Stepwise editing of a nanobody against a Bacteroidota antibiotic biosynthesis monooxygenase

The target was an antibiotic biosynthesis monooxygenase from Bacteroidota. The site comprised a mainly helical surface with adjoining loop and strand residues.

Target sequence: MKKLTIVAKLKAQKGKESETRKALEALIPITLKEEGCLEYRLHVNTDNEGEFMFYENWTSHDLWQKHMNNTHLQDFVAKMDQFVDGDIDLSTWFEG

Starting nanobody sequence: EVQLVESGGGLVQAGGSLRLSCVASGITISDLVMAWYRQPPGNERDWVATIGPRWKIYADSVKGRFTVSRDNAKNTLYLQMNSLEPEDTATYYCWDPAHDIWGQGTLVTVSS

Co-folded model of the target and the binder:
């Protein structure tokens, strides 16, 4: 079973940078308690304070997929149109 | 009762194409994260592709050849498989992580 790395990037709507950051930060303590979550860290782009990236490590792909359907994340997804600009750019990686 | 039923598998020559379907009943899948897995003969299940509300992700071995999609009106998940190789031979399963429900699978055999 391979450890799974997730890079998820998203961009706040103009004028919604602080609101977006707060919504993203609220996901951290809940997600860190989920089965299989090894690391869940929010990053901000050095050139654009409205661009955010989560760096995540999970024990398996299955547990990450269960996370993606948990209620706290689904609640965030349901509100994304209010403050996030465009789609999430999400990719998966294995450690090299 | 919640069910996922795969179909569309079969025998195909290398280089060919197939489209798999996964029809859901008892739940609405339009906003869920859904996944395709495959189990080659005598091996463990391998992840193939995942579709979310605003994104899709593919295993490296299938990128550019497979496309996951869904039809909300038919409550159906699809896997379009192009440029098939013998290594793609497997039983293909759809999975609903939220409810931890797997389909029974559909067999794909790719001959050389």
């Amino acid at each position: 079973m391979k450890k799974l790395t997730i890079v998820a990037k998203l961009k706040a709507q103009k004028g919604k940078e602080s609101e977006t950051r707060k919504a993203l930060e609220a996901l951290i303590p809940i997600t860190l308690k989920e089965e299989g979550c090894l690391e869940y860290r929010l990053h901000v782009n050095t050139d654009n304070e409205g661009e955010f990236m989560f760096y995540e490590n999970w024990t398996s792909h299955d547990l990450w997929q269960k996370h993606m359907n948990n209620t706290h994340l689904q609640d965030f997804v349901a509100k994304m149109d209010q403050f996030v600009d465009g789609d999430i750019d999400l990719s998966t990686w294995f450690e090299g | 009762e919640v069910q996922l039923v795969e179909s569309g598998g079969g025998l195909v020559q290398a280089g060919g194409s197939l489209r798999l379907s996964c029809v859901a009943s008892g739940i609405t899948i339009s906003d869920l994260v859904m996944a395709w897995y495959r189990q080659p003969p005598g091996n463990e299940r391998d992840w193939v592709a995942t579709i979310g509300p605003r994104w899709k992700i593919y295993a490296d071995s299938v990128k550019g050849r497979f496309t996951v999609s869904r039809d909300n009106a038919k409550n159906t998940l699809y896997l379009q498989m192009n440029s098939l190789e013998p290594e793609d031979t497997a039983t293909y399963y759809c999975w609903d992580p939220a409810h931890d429900i797997w389909g029974q699978g559909t067999l794909v055999t790719v001959s050389s």

All structures and outcomes were computed predictions; none came from an experiment. Residues are numbered sequentially along each chain, not by an antibody scheme. All edits were to the binder, whose complementarity-determining regions are called CDR1, CDR2 and CDR3.

Step 1. Ile57Phe underperformed the starting design in silico. In CDR2, Ile57 had rested against target Trp64, Leu90 and Thr92. The variant could not be placed reliably; a rigid ring may have fitted this surface less well than a branched aliphatic chain.

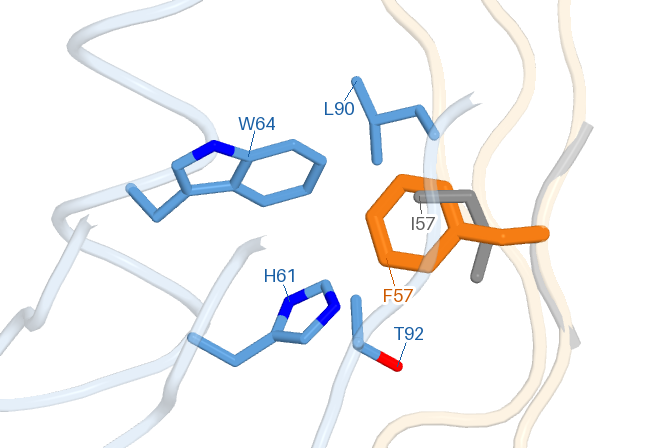
Ile57Phe overlaid on the earlier pose, with the old side chain gray, the new one orange and target His61, Trp64, Leu90 and Thr92 blue. In every panel, a dashed line is a polar contact in that particular model; a bond that most other predictions lack is treated as absent in the text.

Step 2. Leu32Glu + Arg54Tyr + Ile57Phe greatly reduced predicted binding. Leu32 in CDR1 had only grazed target Asn69, whereas Arg54 in CDR2 had lain against target Met80 and Asp87 and formed a salt bridge with Asp81. Losing that charge pair may have compounded the Phe57 penalty, although the new contacts were uncertain.

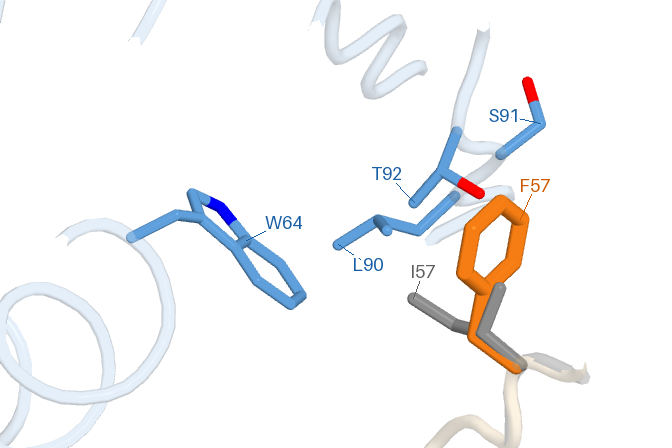
Ile57Phe overlaid on the earlier pose, beside target Trp64, Leu90 and Thr92.

Step 3. With Leu32His + Val33Leu + Thr50Ala, predicted binding was reduced. Val33 in CDR1 had touched target Met68 and Asn69, and Thr50 in CDR2 had hydrogen-bonded to target Gln65. Alanine lacks the hydroxyl for that bond, but no dependable pose emerged and no single edit could be blamed.

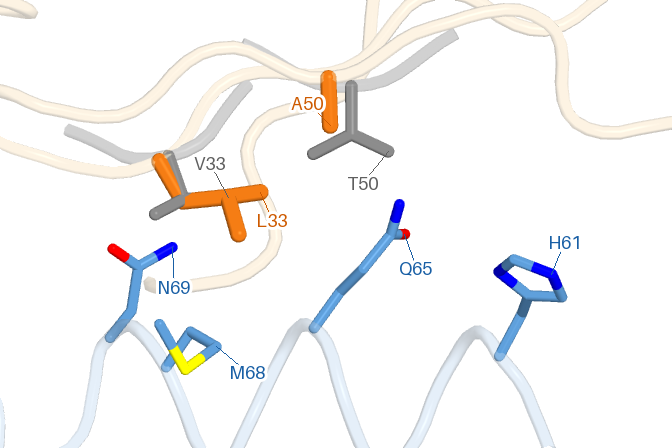
Val33Leu and Thr50Ala near target Gln65, Met68 and Asn69.

Step 4. Thr50Leu + Arg54Ser + Asp100Asn underperformed by a wide margin in silico. The edits removed the hydroxyl facing target Gln65 and the charges paired with target Asp81 and Lys66, the latter supplied by Asp100 in CDR3. These losses plausibly contributed, though the new arrangement was unresolved.

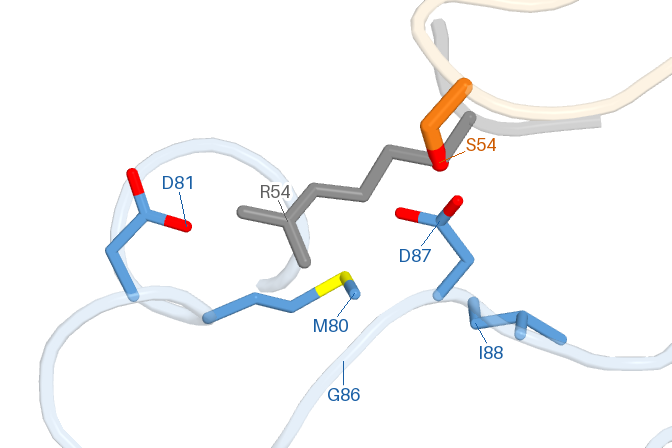
Arg54Ser overlaid on the earlier pose, beside target Met80, Asp81 and Asp87.

Step 5. Thr50Trp + Ala98Ile reduced predicted binding. Both enlarged small residues that had sat against the target helix, Thr50 at Gln65 and Ala98 of CDR3 at Asn69. Crowding was a possible cause, but there was no trustworthy pose to show it.

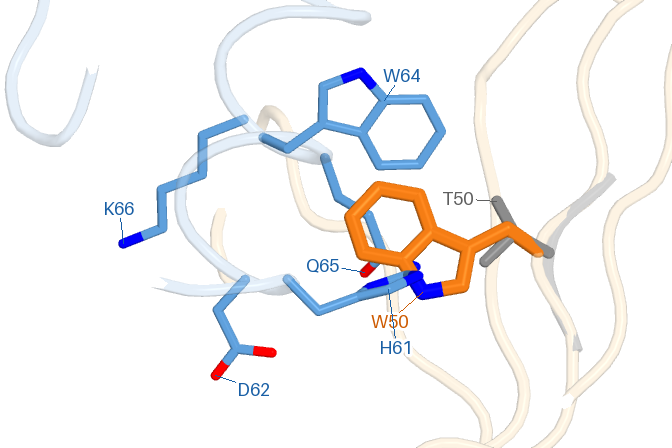
Thr50Trp overlaid on the earlier pose, beside target His61, Trp64 and Gln65.

Step 6. The Val33Gln + Pro53Thr variant underperformed in silico. Polar side chains replaced nonpolar ones facing target Met68 and Val77, respectively, and may have suited those hydrophobic partners poorly. Their own contacts could not be assigned.

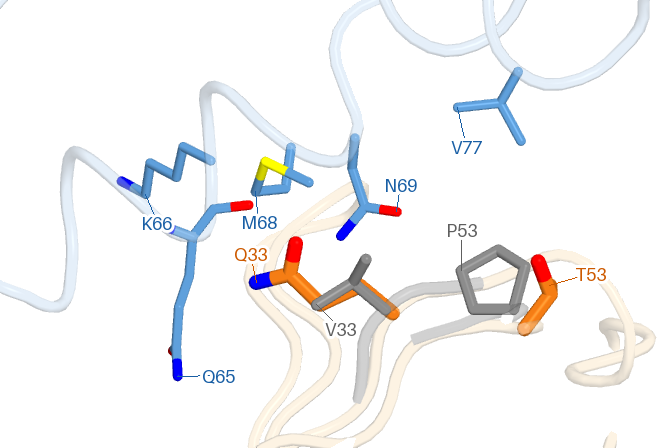
Val33Gln and Pro53Thr overlaid on the earlier pose, beside target Met68, Asn69 and Val77.

Step 7. Pro97Asn sharply reduced predicted binding. Pro97 in CDR3 had nestled against target Gln65 and Lys66, and without it the binder's placement was uncertain. The ring probably supplied both compact packing and a restrained loop shape.

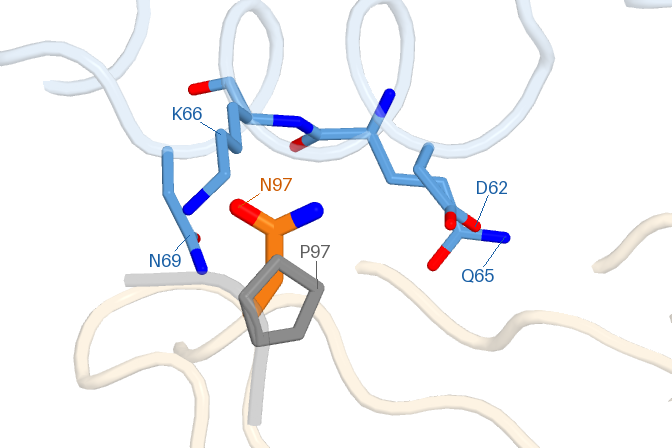
Pro97Asn near target Gln65, Lys66 and Asn69.

Step 8. For Asp31Gln + Pro53Met + Pro97Glu, predicted binding was reduced. Asp31 in CDR1 had scarcely reached target Gln74, while Pro53 had met target Val77 and Pro97 target Gln65 and Lys66. Step 7 made the loss of Pro97 a plausible cause, but the new contacts were undetermined.

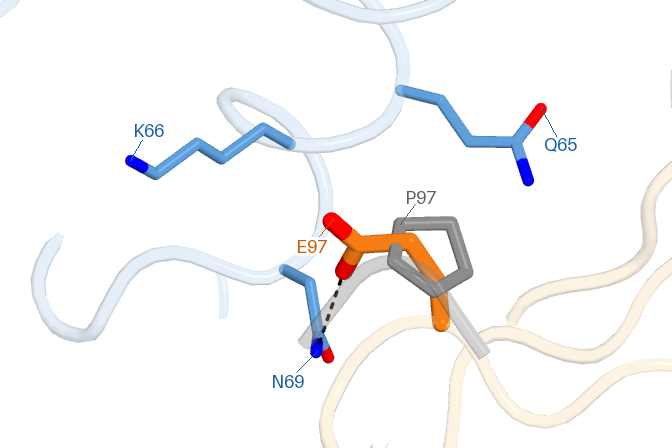
Pro97Glu near target Gln65, Lys66 and Asn69.

Step 9. Asp31Thr + Pro53Val outperformed the starting design in silico and became the running best. Thr31 hydrogen-bonded to target Gln74 through both side chain and backbone, and touched Val77. Val53 kept the proline's contact with target Val77 and also reached Met80, extending the nonpolar packing. Elsewhere, binder Leu32 settled against target Asn69, and binder Tyr37 and Arg54 gained hydrogen bonds to target Gln65 and the Val84 backbone, respectively. Neither edit was tested alone.

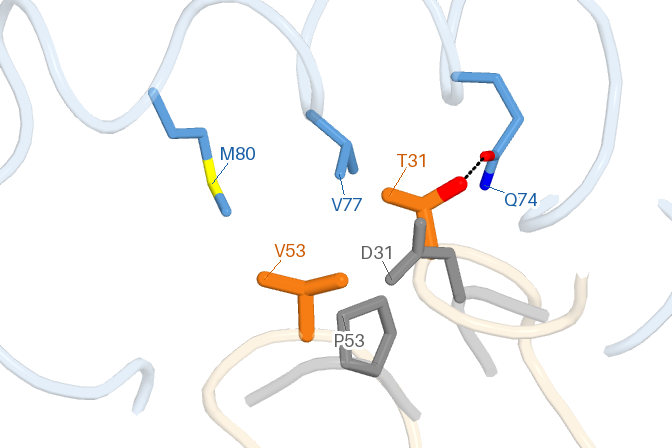
Pro53Val and Asp31Thr near target Gln74, Val77 and Met80.

Step 10. Val33Tyr + Thr50Glu + Arg54Lys markedly underperformed the running best in silico. Besides pairing with target Asp81, Arg54 had bonded to the target backbone at Val84 and Gly86, a network that lysine may not reproduce despite its charge. Added bulk near target Met68 and Gln65 was another possible cause; the pose remained unsettled.

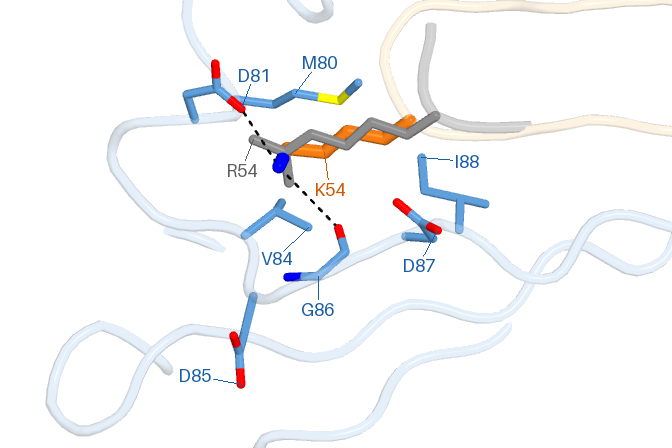
Arg54Lys near target Asp81, Val84 and Gly86.

Step 11. After Arg54Phe, predicted binding was greatly reduced. Phenylalanine could provide neither the salt bridge to target Asp81 nor the side-chain hydrogen bonds to the target backbone. In this design nothing apparently compensated, and no reliable pose was obtained.

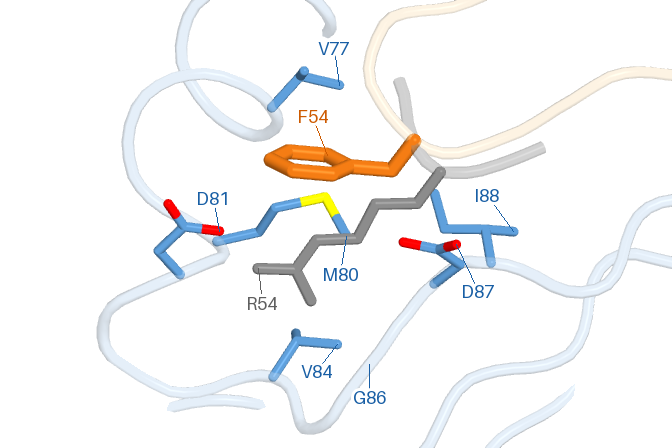
Arg54Phe near target Val77, Met80, Asp81 and Ile88.

Step 12. Thr50Pro + Arg54Lys + Ala98Leu strongly underperformed in silico. Proline removed the hydroxyl bonded to target Gln65, lysine replaced the arginine at target Asp81, and leucine added bulk by target Asn69. With the placement in doubt, their effects could not be separated.

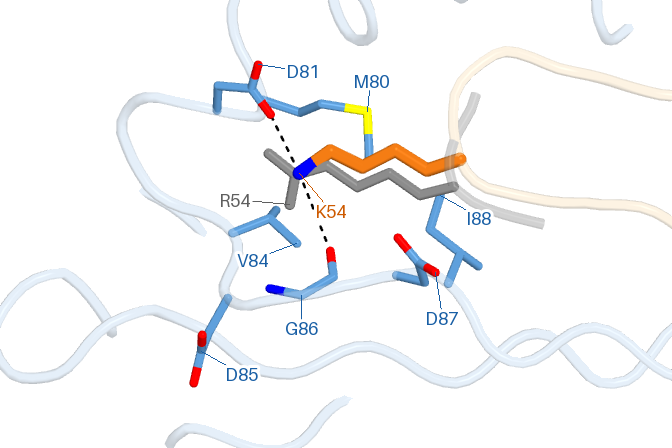
Arg54Lys near target Met80, Asp81 and Asp87.

Step 13. Leu32Pro + Arg54Phe + Trp55Phe improved predicted binding, and all three edits were carried forward. Phe54 exchanged the arginine's polar network for a hydrophobic patch of target Met68, Val77, Met80, Ile88 and Leu90. Its CDR2 neighbour Phe55 retained target Trp64 and Met68 but gave up Ile88 and Leu90. The contact at position 32 moved from target Asn69 to Gln74, while binder Thr31 lost its hold on target Gln74 and Val77. Because Arg54Phe alone had fared poorly, its value depended on context; the smaller residue at 55 may have made room for the ring.

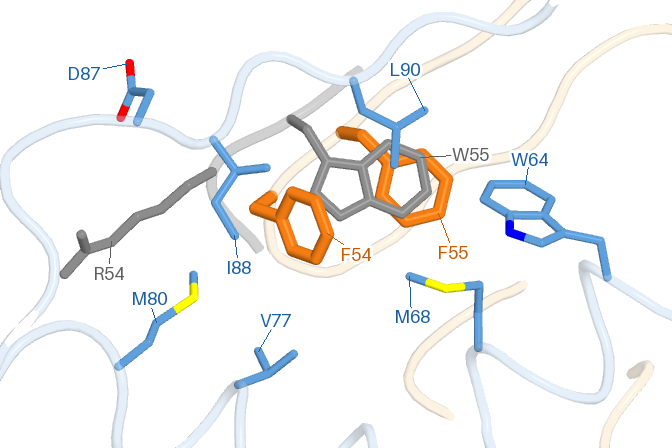
Arg54Phe and Trp55Phe near target Trp64, Met68, Met80, Ile88 and Leu90.

Step 14. Ala35Ser outperformed the running best in silico and was retained. In CDR1, Ala35 had only brushed target Gln65, whereas the serine hydroxyl hydrogen-bonded to it. Binder Thr50 lost its contacts with that glutamine, suggesting that Ser35 was the better-placed partner.

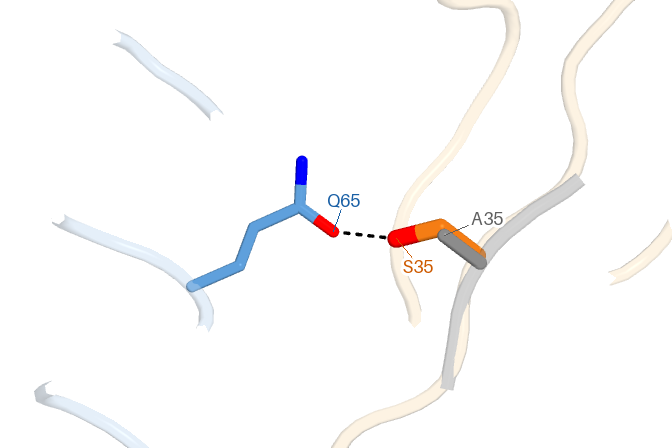
Ala35Ser beside target Gln65.

Step 15. With Pro32Leu + Ser35Ala + Phe54Tyr, predicted binding was much reduced. Position 32 left target Gln74, and the bond to target Gln65 passed from position 35 back to binder Thr50. Tyr54 kept target Val77, Met80 and Ile88 but lost Met68 and Leu90, perhaps because its hydroxyl resisted burial. Any of these changes could have contributed.

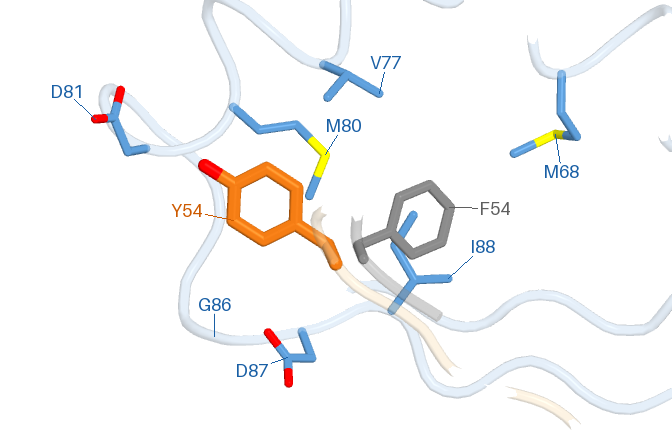
Phe54Tyr near target Met68, Val77, Met80 and Ile88.

Step 16. Ile57Leu left predicted binding essentially unchanged, and Ile57 stayed. The isoleucine now touched only target Trp64, whereas leucine also reached Leu90 and Thr92. These extra strand contacts brought no evident benefit.

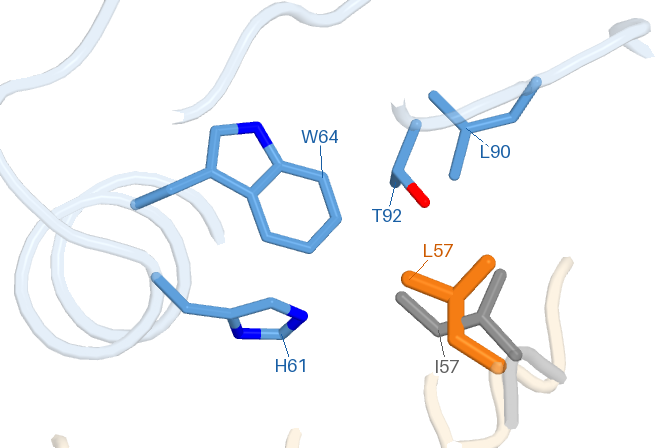
Ile57Leu near target Trp64, Leu90 and Thr92.

Step 17. Pro97Asp underperformed heavily in silico. Asp97 hydrogen-bonded to target Gln65 and Asn69 but lacked the proline's backbone bond to Lys66. Binder Tyr37 also lost its bonds to target Asp62 and Gln65, and binder Ala98 left target Asn69. The new bonds apparently came at the expense of the surrounding network.

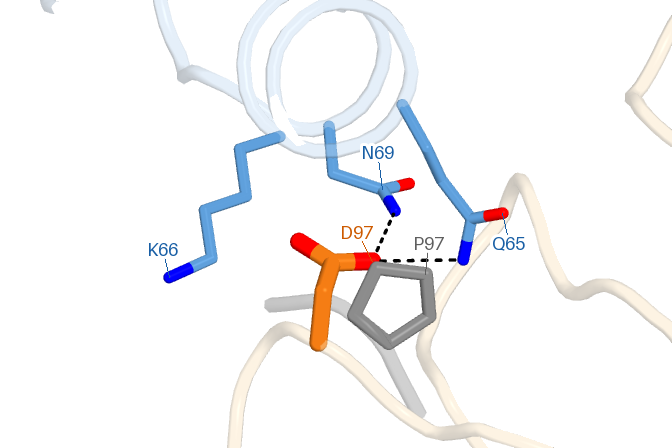
Pro97Asp near target Gln65, Lys66 and Asn69.

Step 18. Pro32Ile greatly reduced predicted binding. Whereas proline had rested on target Gln74, isoleucine only skimmed Asn69 and Gln74, and the backbone bond from binder Pro97 to target Lys66 disappeared. Pro32 may therefore have helped seat the binder beyond its own contact.

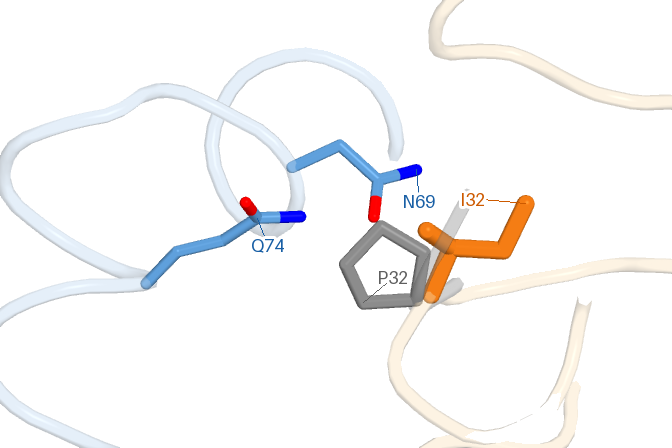
Pro32Ile near target Asn69 and Gln74.

Step 19. Pro32Arg + Ser35Gly + Pro97Asn severely underperformed in silico. The replaced residues had engaged target Gln74, Gln65 and Lys66, and their successors could not be located with confidence. Removing two prolines and adding a glycine may also have loosened the binder's backbone.

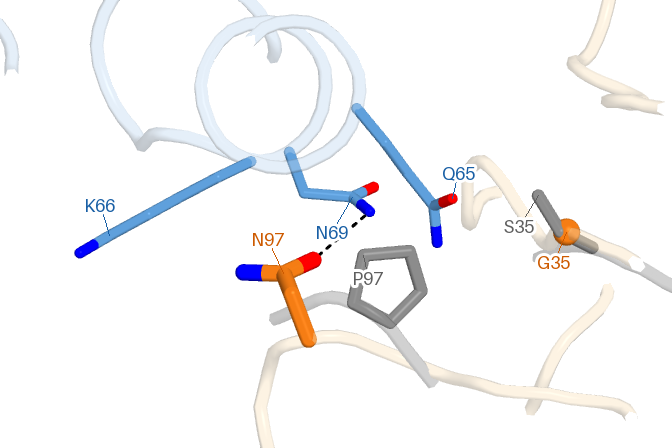
Pro97Asn and Ser35Gly near target Gln65, Lys66 and Asn69.

The overall best was the design from step 14, carrying Asp31Thr + Leu32Pro + Ala35Ser + Pro53Val + Arg54Phe + Trp55Phe. It far outperformed the starting design in silico, and its interface was predicted with confidence.

Final nanobody sequence: EVQLVESGGGLVQAGGSLRLSCVASGITISTPVMSWYRQPPGNERDWVATIGVFFKIYADSVKGRFTVSRDNAKNTLYLQMNSLEPEDTATYYCWDPAHDIWGQGTLVTVSS

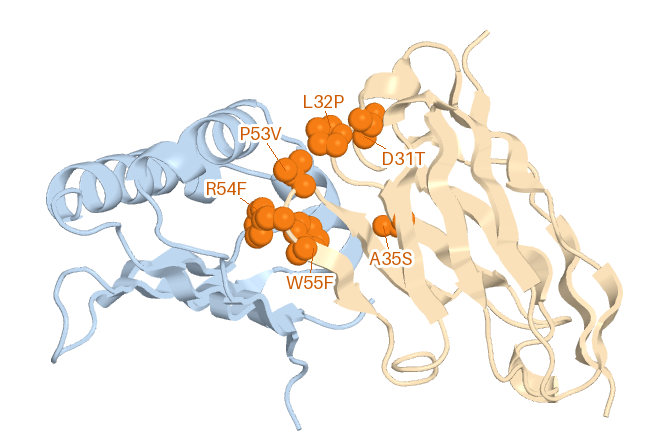
The final complex, with the target pale blue, the binder pale orange and side chains differing from the start as orange spheres.

The predictions favored nonpolar CDR2 side chains over the target's hydrophobic patch: binder Val53 on target Val77, Phe54 among target Met68, Val77, Met80, Ile88 and Leu90, Phe55 on target Trp64 and Met68, and isoleucine or leucine at 57 on target Trp64. Phe54 was favored when introduced with Pro32 and Phe55, but not alone. Around target Asp62, Gln65 and Lys66, they favored hydroxyls from binder Ser35 and Tyr37 and packing from Pro97, with Pro32 meeting target Gln74. Binder Val33 and Ala98 covered target Asn69, while Trp47 met target His61 and Trp95 lay along the same helix; Tyr37 and these two tryptophans were never varied.

The predictions disfavored asparagine or aspartate at binder position 97, isoleucine at 32 and, in the starting design, phenylalanine at 57. Larger residues at 33, 50 and 98, and tyrosine or lysine at 54, also appeared only in underperforming variants, though always alongside other edits.